# A minibinder against a Bacillus Activator of Hsp90 ATPase 1 family protein

The surface covered by this binder, on an Activator of Hsp90 ATPase 1 family protein from Bacillus, combined aromatic side chains on strands, a largely nonpolar helical face and flanking loops bearing acidic residues. The 74-residue minibinder lay across it with two helices and their adjoining loops. All structures and outcomes described here were computed, and none was measured.

Target sequence: MIAEIRKLTDGYIVKFERQFPYTAEEVWSVLTENSSFINIDILECQLNSVLEFTWDKDRVRFEIHNEENGTLLLLKEYIHELTDHTPRDVAGWHICLNLFSFVLEGEEKEFSKDEWQQWFEIYKDKIHEVRG

Starting binder sequence: QIFFSASGSPSIFIFLFYFRGDPDFIEILRKAQKVLRLRRRLRKSGDEDREELEEAYEEALEELREAIERARRR

Modelled complex:
């Protein structure tokens, strides 16, 4: 699912939504497993529900919501300033969330630069529209 | 601060946030996927295949670490 990108008073938000037929505990486990290589500043951590942290000037928030037939995962990135690098970053998140889905489902699907490039072009256009 | 697992494997998603704009992102992603796949197999393994899977897992983890270090030096 394509991200929603909106201008805010003091920046921008990039929001991904992904629905899974798995429990919040299962989704959280995949999200948080094996984080030993990352040094990040945690703003909020609620088991099976919320993980929010800062990276440079950006703020990243994962939310896991229970639904009737599974869970909804939200990824929200609050961006201070759009740059020429931003479409690459958003395309990267898109592909990372696809990997997240494959891990949950147990699929072994390969990723390609062509797939990343296609999403990069889409998000380049969306970000250009938001700059308005 | 979140410090997960003593195994030393990175969280794929927090970690990939760090490298999502890197030119070698797809290579790193493929190596991370291999690590995650082998870890799943280890969780499901009986005694018969465990030693071979552990060796493959450690090798995949080292390959991922090396790819990360190359990306960080750019």
């Amino acid at each position: 699912m394509i991200a929603e990108i909106r201008k805010l008073t003091d920046g921008y938000i990039v929001k991904f939504e992904r629905q899974f037929p798995y429990t919040a505990e299962e989704v959280w486990s995949v999200l948080t497993e094996n984080s030993s290589f990352i040094n990040i500043d945690i703003l909020e951590c609620q088991l099976n529900s919320v993980l929010e942290f800062t990276w440079d000037k950006d703020r990243v928030r994962f939310e896991i919501h229970n639904e009737e037939n599974g869970t909804l995962l939200l990824l929200k990135e609050y961006i201070h300033e759009l740059t020429d690098h931003t479409p690459r970053d958003v395309a990267g998140w898109h592909i990372c969330l696809n990997l997240f889905s494959f891990v949950l489902e147990g699929e072994e699907k390969e990723f390609s630069k062509d797939e990343w490039q296609q999403w990069f072009e889409i998000y380049k256009d969306k970000i250009h529209e938001v700059r308005g | 601060q979140i410090f997960f697992s003593a195994s030393g494997s990175p969280s794929i998603f927090i970690f990939l946030f760090y490298f999502r704009g890197d030119p070698d992102f797809i290579e790193i992603l493929r190596k991370a996927q291999k690590v995650l796949r082998l870890r799943r197999r280890l969780r499901k393994s009986g005694d018969e295949d465990r030693e071979e899977l552990e060796e493959a897992y450690e090798e995949a983890l080292e390959e991922l670490r090396e790819a990360i270090e190359r990306a960080r030096r750019r």

Each variant was made from, and compared with, the best design so far, called the template. Substitutions always refer to the binder.

## Y18Q and L29Y

With Y18Q and L29Y, predicted affinity was lower. Binder Tyr18 had rested against target Trp55, and binder Leu29 against target Leu99 and Phe111. The variant could not be placed reliably, leaving open whether the lost ring at 18 or the added ring at 29 mattered.

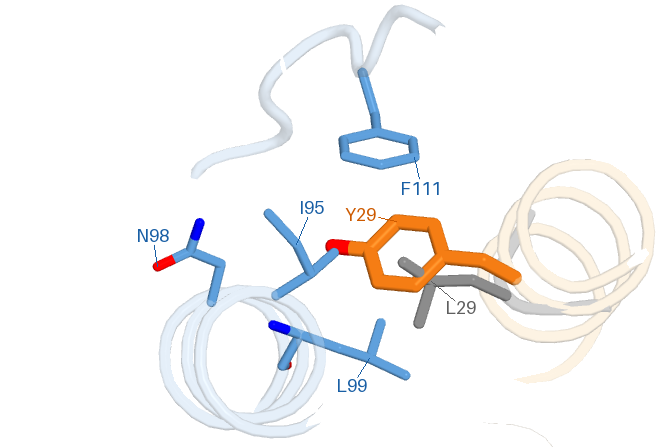
L29Y is shown with target Ile95, Leu99 and Phe111, with the old side chain gray, the new one orange and target residues blue. Each close-up shows one of several predicted models, with close polar atoms joined by dashes; the text counts only contacts that most of the models share.

## F15K, L29Y and R43S

The calculation disfavored F15K, L29Y and R43S and gave no dependable pose. Binder Phe15 had lacked a steady contact, while serine could not reproduce the salt bridge from binder Arg43 to target Glu33. The recurrence of L29Y cast suspicion on tyrosine there.

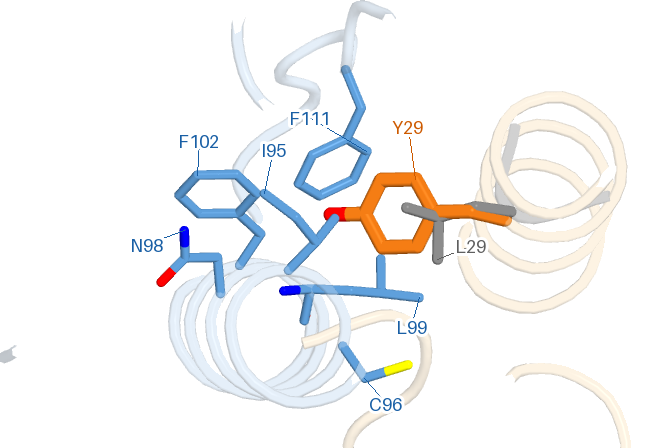
L29Y is overlaid on the earlier pose near target Leu99, Phe102 and Phe111.

## S11D, F13R and R30Q

Together, S11D, F13R and R30Q were predicted to be harmful. Binder Ser11 and Arg30 had hydrogen-bonded to the target backbone at Leu31 and Phe111, respectively. Binder Phe13 had met target Val30, Leu99 and Phe100, plausibly poor company for a charge, though no trustworthy pose emerged.

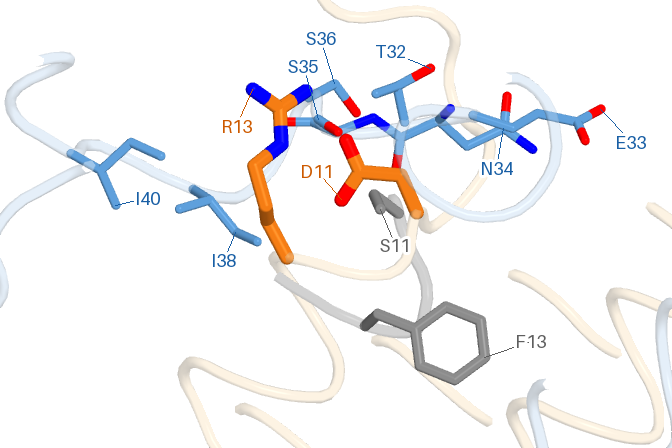
F13R and S11D are overlaid on the earlier pose near target Thr32, Glu33 and Asn34.

## S7A and P10H

S7A and P10H left predicted affinity about the same, and the template stayed. Binder position 7 had no steady contact before or after. In the same loop, His10 settled against target Ser36, which proline had only grazed, without evident benefit.

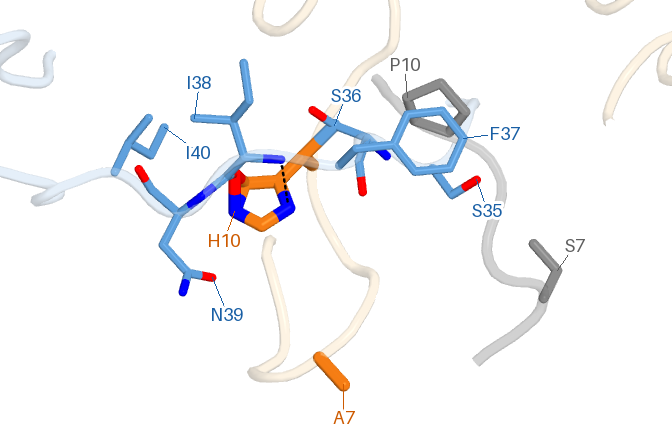
P10H and S7A appear near target Ser35, Ser36 and Phe37, with the old binder overlaid on the new pose.

## P10G, I12V and F13M

P10G, I12V and F13M were predicted to be harmless, but were not adopted. Binder Gly10 and Val12 gained backbone hydrogen bonds to target Ser35 and Glu33, respectively. Binder Met13 kept phenylalanine's contact with target Phe100 and exchanged Val30 and Leu99 for Cys96, suggesting that a ring was dispensable.

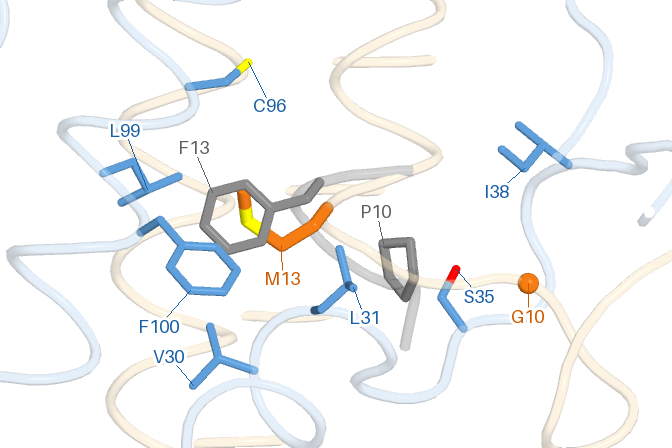
F13M and P10G are shown with target Ser35, Cys96 and Phe100.

## Q1F and I14K

Q1F and I14K were expected to hurt. Binder Gln1 had no regular partner, whereas Ile14, in the first helix, had leaned on target Phe53. The pose was uncertain, but burying lysine's charge was the likelier problem.

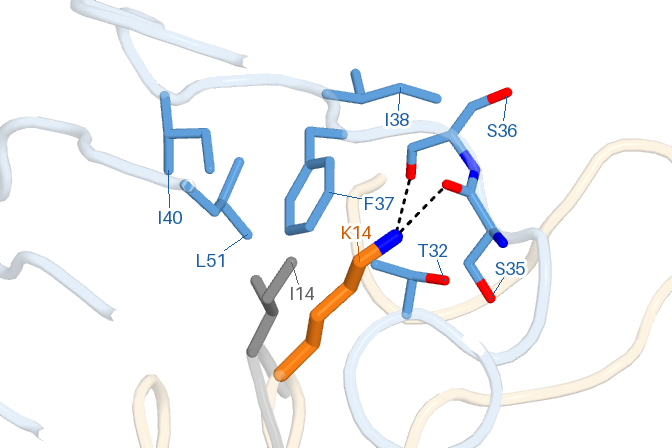
I14K is shown with target Phe37, Ile38 and Leu51.

## F17Y and L29R

Predicted affinity fell with F17Y and L29R, and no convincing pose was found. Binder Phe17 had contacted target Trp55, Val60 and Trp93. Both substitutions brought polar groups to nonpolar contacts, where shedding water may have been costly.

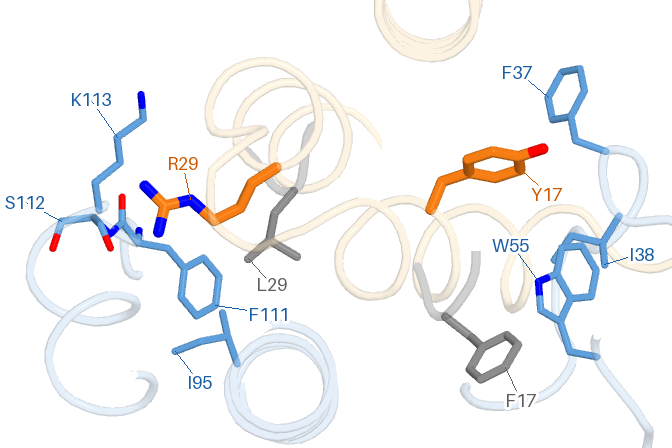
F17Y and L29R are overlaid on the earlier pose near target Trp55, Ile95 and Phe111.

## S5N, F13M and F17M

The modelled interface improved with S5N, F13M and F17M, and this variant became the template. Binder Asn5 hydrogen-bonded to target Asn34, whereas serine had only brushed Ser36. Replacing two well-packed phenylalanines, binder Met13 merely skimmed target Leu31, and Met17 skimmed Phe53 and Trp55. Flexible side chains may have eased the fit, but these contacts did not fully explain the gain.

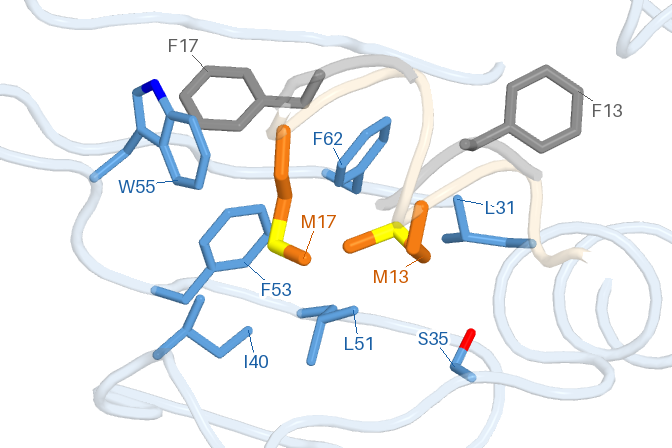
F13M and F17M are shown with target Leu31, Phe53 and Trp55.

## S9Q and R20Y

S9Q and R20Y lowered predicted affinity and left the binder's placement unresolved. Binder Ser9 had touched target Asn34. Binder Arg20, in the loop between the helices, had formed salt bridges with target Glu77 and Asp89, which neutral tyrosine could not replace.

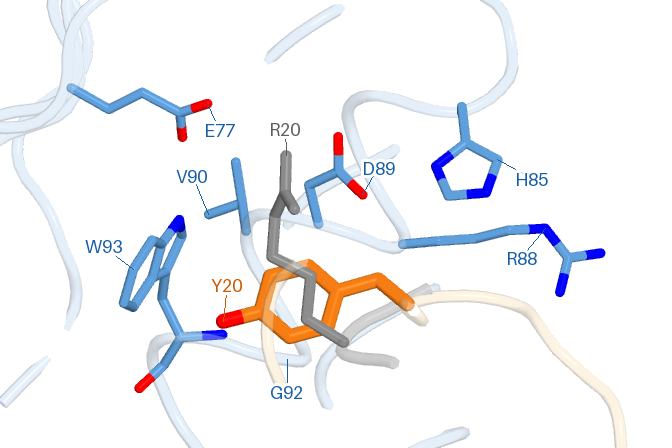
R20Y is shown with target Glu77, Asp89 and Trp93.

## Y18Q and G21N

With Y18Q and G21N, predicted affinity was far higher, and both entered the template. Binder Gln18 largely withdrew from target Trp55, while Asn21, like glycine, only grazed target Arg88. Elsewhere, binder Met13 gained contact with target Leu97, and Ile14 with Phe53 and Phe62, although Arg20 lost its bridge to target Glu77. Better seating of the first helix may have been responsible. Y18Q had also appeared in a disfavored variant, so its context mattered.

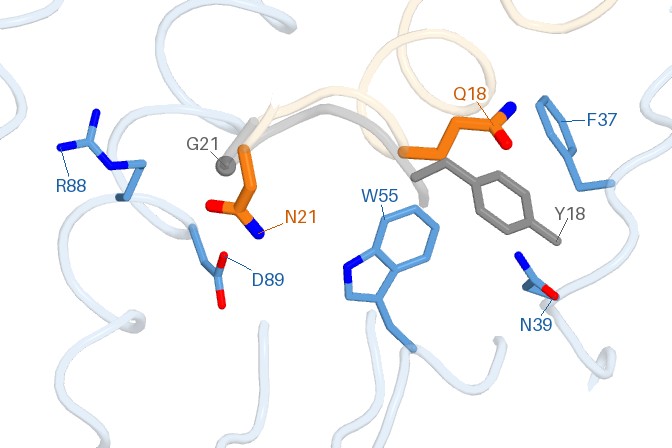
G21N and Y18Q are shown with target Trp55, Arg88 and Asp89.

## I14V, R37K and R40Y

The calculation was indifferent to I14V, R37K and R40Y, so the template was retained. Binder Val14 kept target Phe53 and Phe62 and added Trp55 and Trp93. On the second helix, Lys37 preserved the salt bridge to target Glu108, but Tyr40 lost arginine's hydrogen bonds to the target backbone at Phe102 and Val103. Gains and losses may have cancelled.

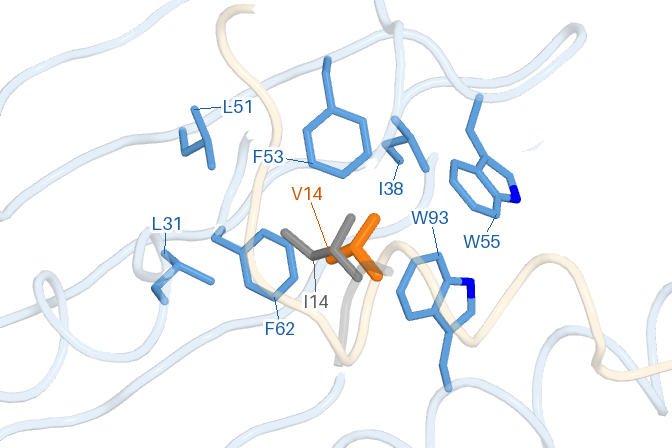
I14V is shown with target Phe53, Trp55, Phe62 and Trp93.

## M13H and I14E

The modelled interface deteriorated sharply with M13H and I14E, and no reliable pose remained. Binder Met13 had nestled among target Phe62, Cys96, Leu97 and Phe100, with Ile14 alongside. Histidine and glutamate probably suited this oily pocket poorly, echoing the earlier arginine and lysine.

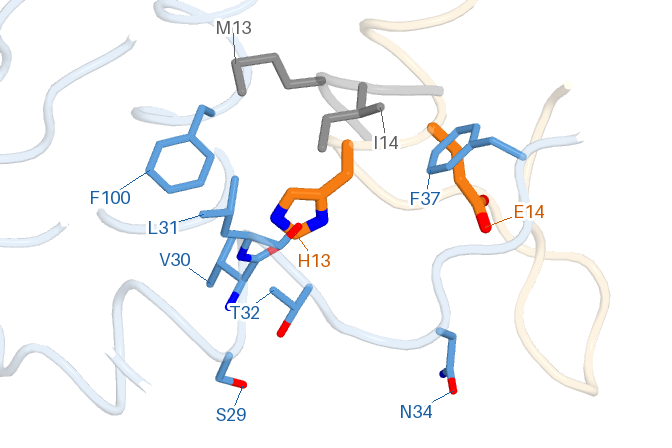
M13H and I14E are overlaid on the earlier pose near target Leu31, Phe37 and Phe100.

## M17T and R20M

M17T and R20M were strongly disfavored by the calculation. The shorter binder Thr17 retained target Trp55 and Trp93 but lost methionine's reach to Asp89, Gly92 and Cys96. Binder Met20 still touched target Asp89, but arginine's salt bridges to it and Asp56 were gone. The pose shifted, and either loss could have contributed.

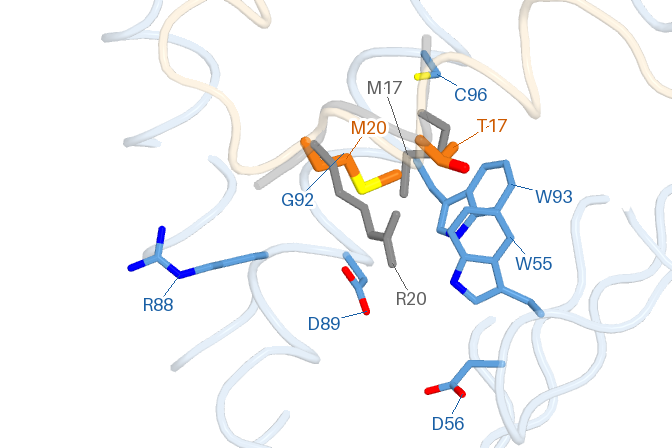
R20M and M17T are shown with target Trp55, Asp56, Asp89 and Cys96.

## S7D and R37L

Predicted affinity hardly moved with S7D and R37L, and the template stood. Binder Asp7 made only a glancing contact with target Ser36. Binder Leu37 gave up arginine's salt bridge to target Glu108 but lay against Val103, Gly106 and Glu108, apparently a fair exchange.

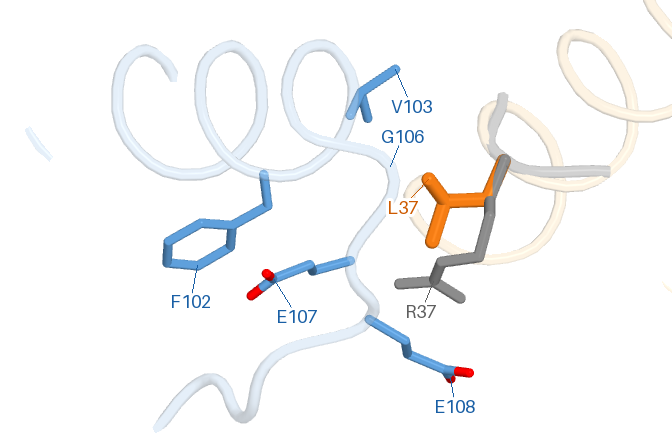
R37L appears near target Val103, Gly106 and Glu108, with the old binder overlaid on the new pose.

## F15Y and R37L

F15Y and R37L were predicted to be helpful and were carried into the template. Binder Tyr15 kept phenylalanine's contact with target Phe37 and added Ile38, while Leu37 packed as in the preceding variant. That comparison pointed toward Tyr15, although Asp7 might previously have masked a benefit from leucine.

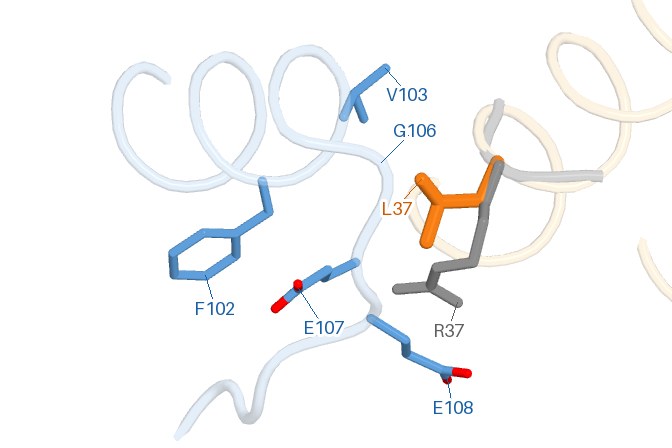
R37L is drawn beside target Phe102, Val103 and Glu108, with the old binder overlaid on the new pose.

## S11D and L29Y

The calculation went against S11D and L29Y. Binder Asp11 touched target Glu33, a like charge, and lost serine's hydrogen bond to the target Leu31 backbone. Binder Tyr29 added target Leu99 to leucine's partners, Ile95 and Phe111, but nearby binder Arg30 stopped packing against Phe111. Both substitutions had appeared in earlier setbacks, so neither could be blamed alone.

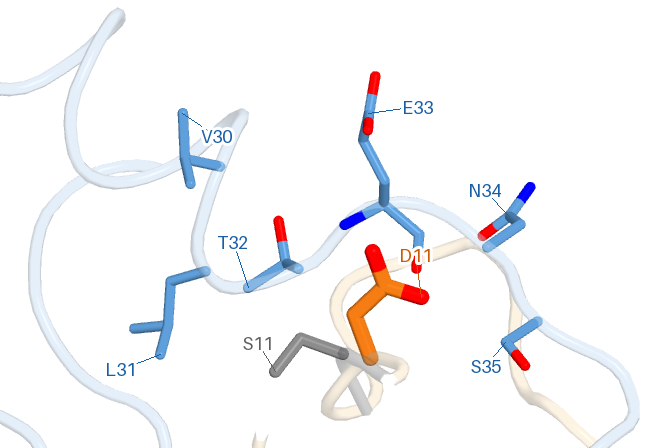
S11D is shown with target Leu31, Thr32 and Glu33.

## F3Y and I26F

Predicted affinity dropped steeply with F3Y and I26F. Binder Tyr3 traded packing against target Phe37 for a backbone hydrogen bond to Ser36. Binder Phe26 kept isoleucine's partners, target Phe111, Lys113 and Trp116, but the pose moved, possibly to accommodate the ring. Binder Ser11 lost its bond to target Leu31, and Met13 its contact with target Phe62.

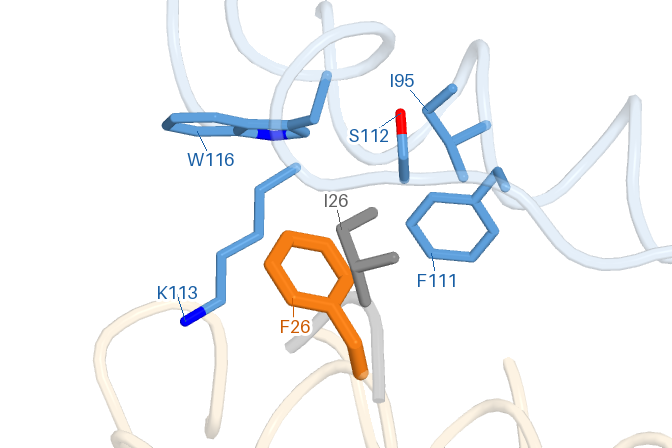
I26F is shown with target Phe111, Lys113 and Trp116.

## F4V and L29F

F4V and L29F were expected to hurt badly. Binder position 4 lost only faint contacts with a target loop. Binder Phe29 met target Leu99 instead of Ile95 and Phe111, and in the shifted pose Met13 parted from target Phe62 and Leu97. Since phenylalanine lacks tyrosine's hydroxyl, bulk seemed the common liability at 29.

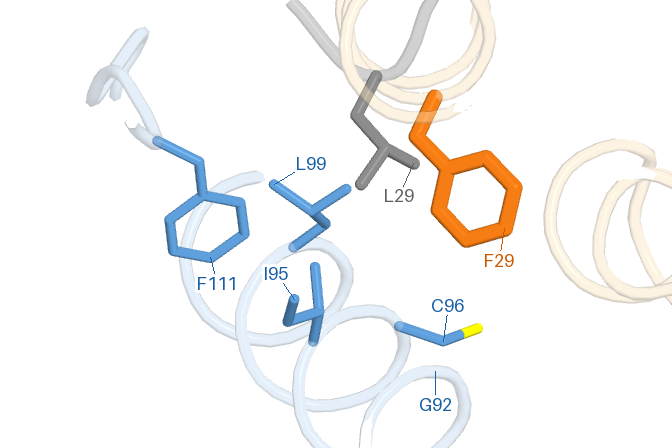
L29F is shown with target Ile95, Leu99 and Phe111.

## R20A and L37A

The modelled interface deteriorated with R20A and L37A. Binder Ala20 lost the salt bridge to target Asp89, and a new hydrogen bond from binder Asn21 to that residue apparently did not compensate. Binder Ala37 touched target Phe102 in place of leucine's broader patch.

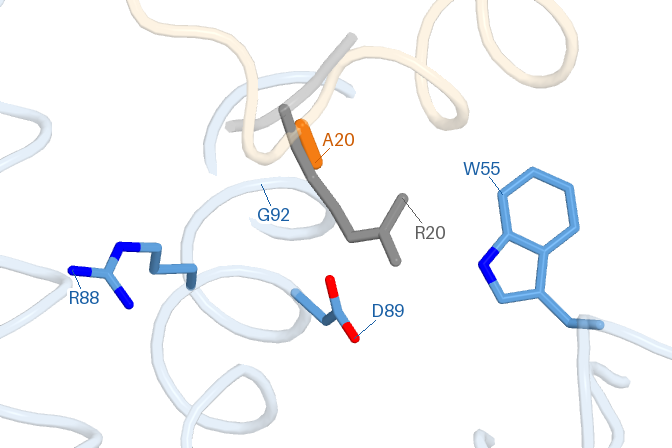
R20A is shown with target Trp55, Arg88 and Asp89.

## What the predictions favored

The best design carried S5N, F13M, F15Y, F17M, Y18Q, G21N and R37L. Its predicted affinity was far higher than the starting binder's, and its interface was modelled with confidence.

Final binder sequence: QIFFNASGSPSIMIYLMQFRNDPDFIEILRKAQKVLLLRRRLRKSGDEDREELEEAYEEALEELREAIERARRR

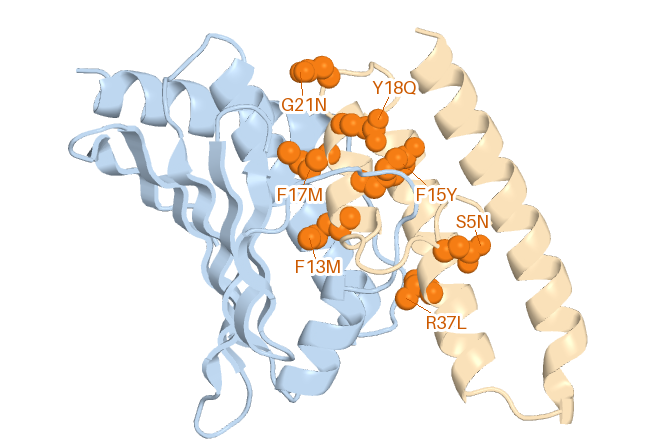
The final complex shows the target in pale blue, the binder in pale orange and the substituted side chains as orange spheres.

Because substitutions always came in groups, preferences at single positions remained inferences. On the binder's first helix, the predictions favored nonpolar side chains: methionine at 13 against target Phe62 and Leu97, isoleucine or valine at 14 against Phe53, and methionine at 17 against Trp55 and Trp93. Tyrosine at 15 suited target Phe37 and Ile38. On the second helix they favored aliphatic Ile26 and Leu29 against target Phe111, while position 37 accepted leucine or a positive charge.

The favored polar anchors were binder Ser11, bonded to the target Leu31 backbone, and Arg20, paired with target Asp89. The calculations argued against charged or polar residues at binder positions 13, 14 and 17, aromatic rings at 26 and 29, arginine at 29, aspartate at 11, and removing the positive charge at 20.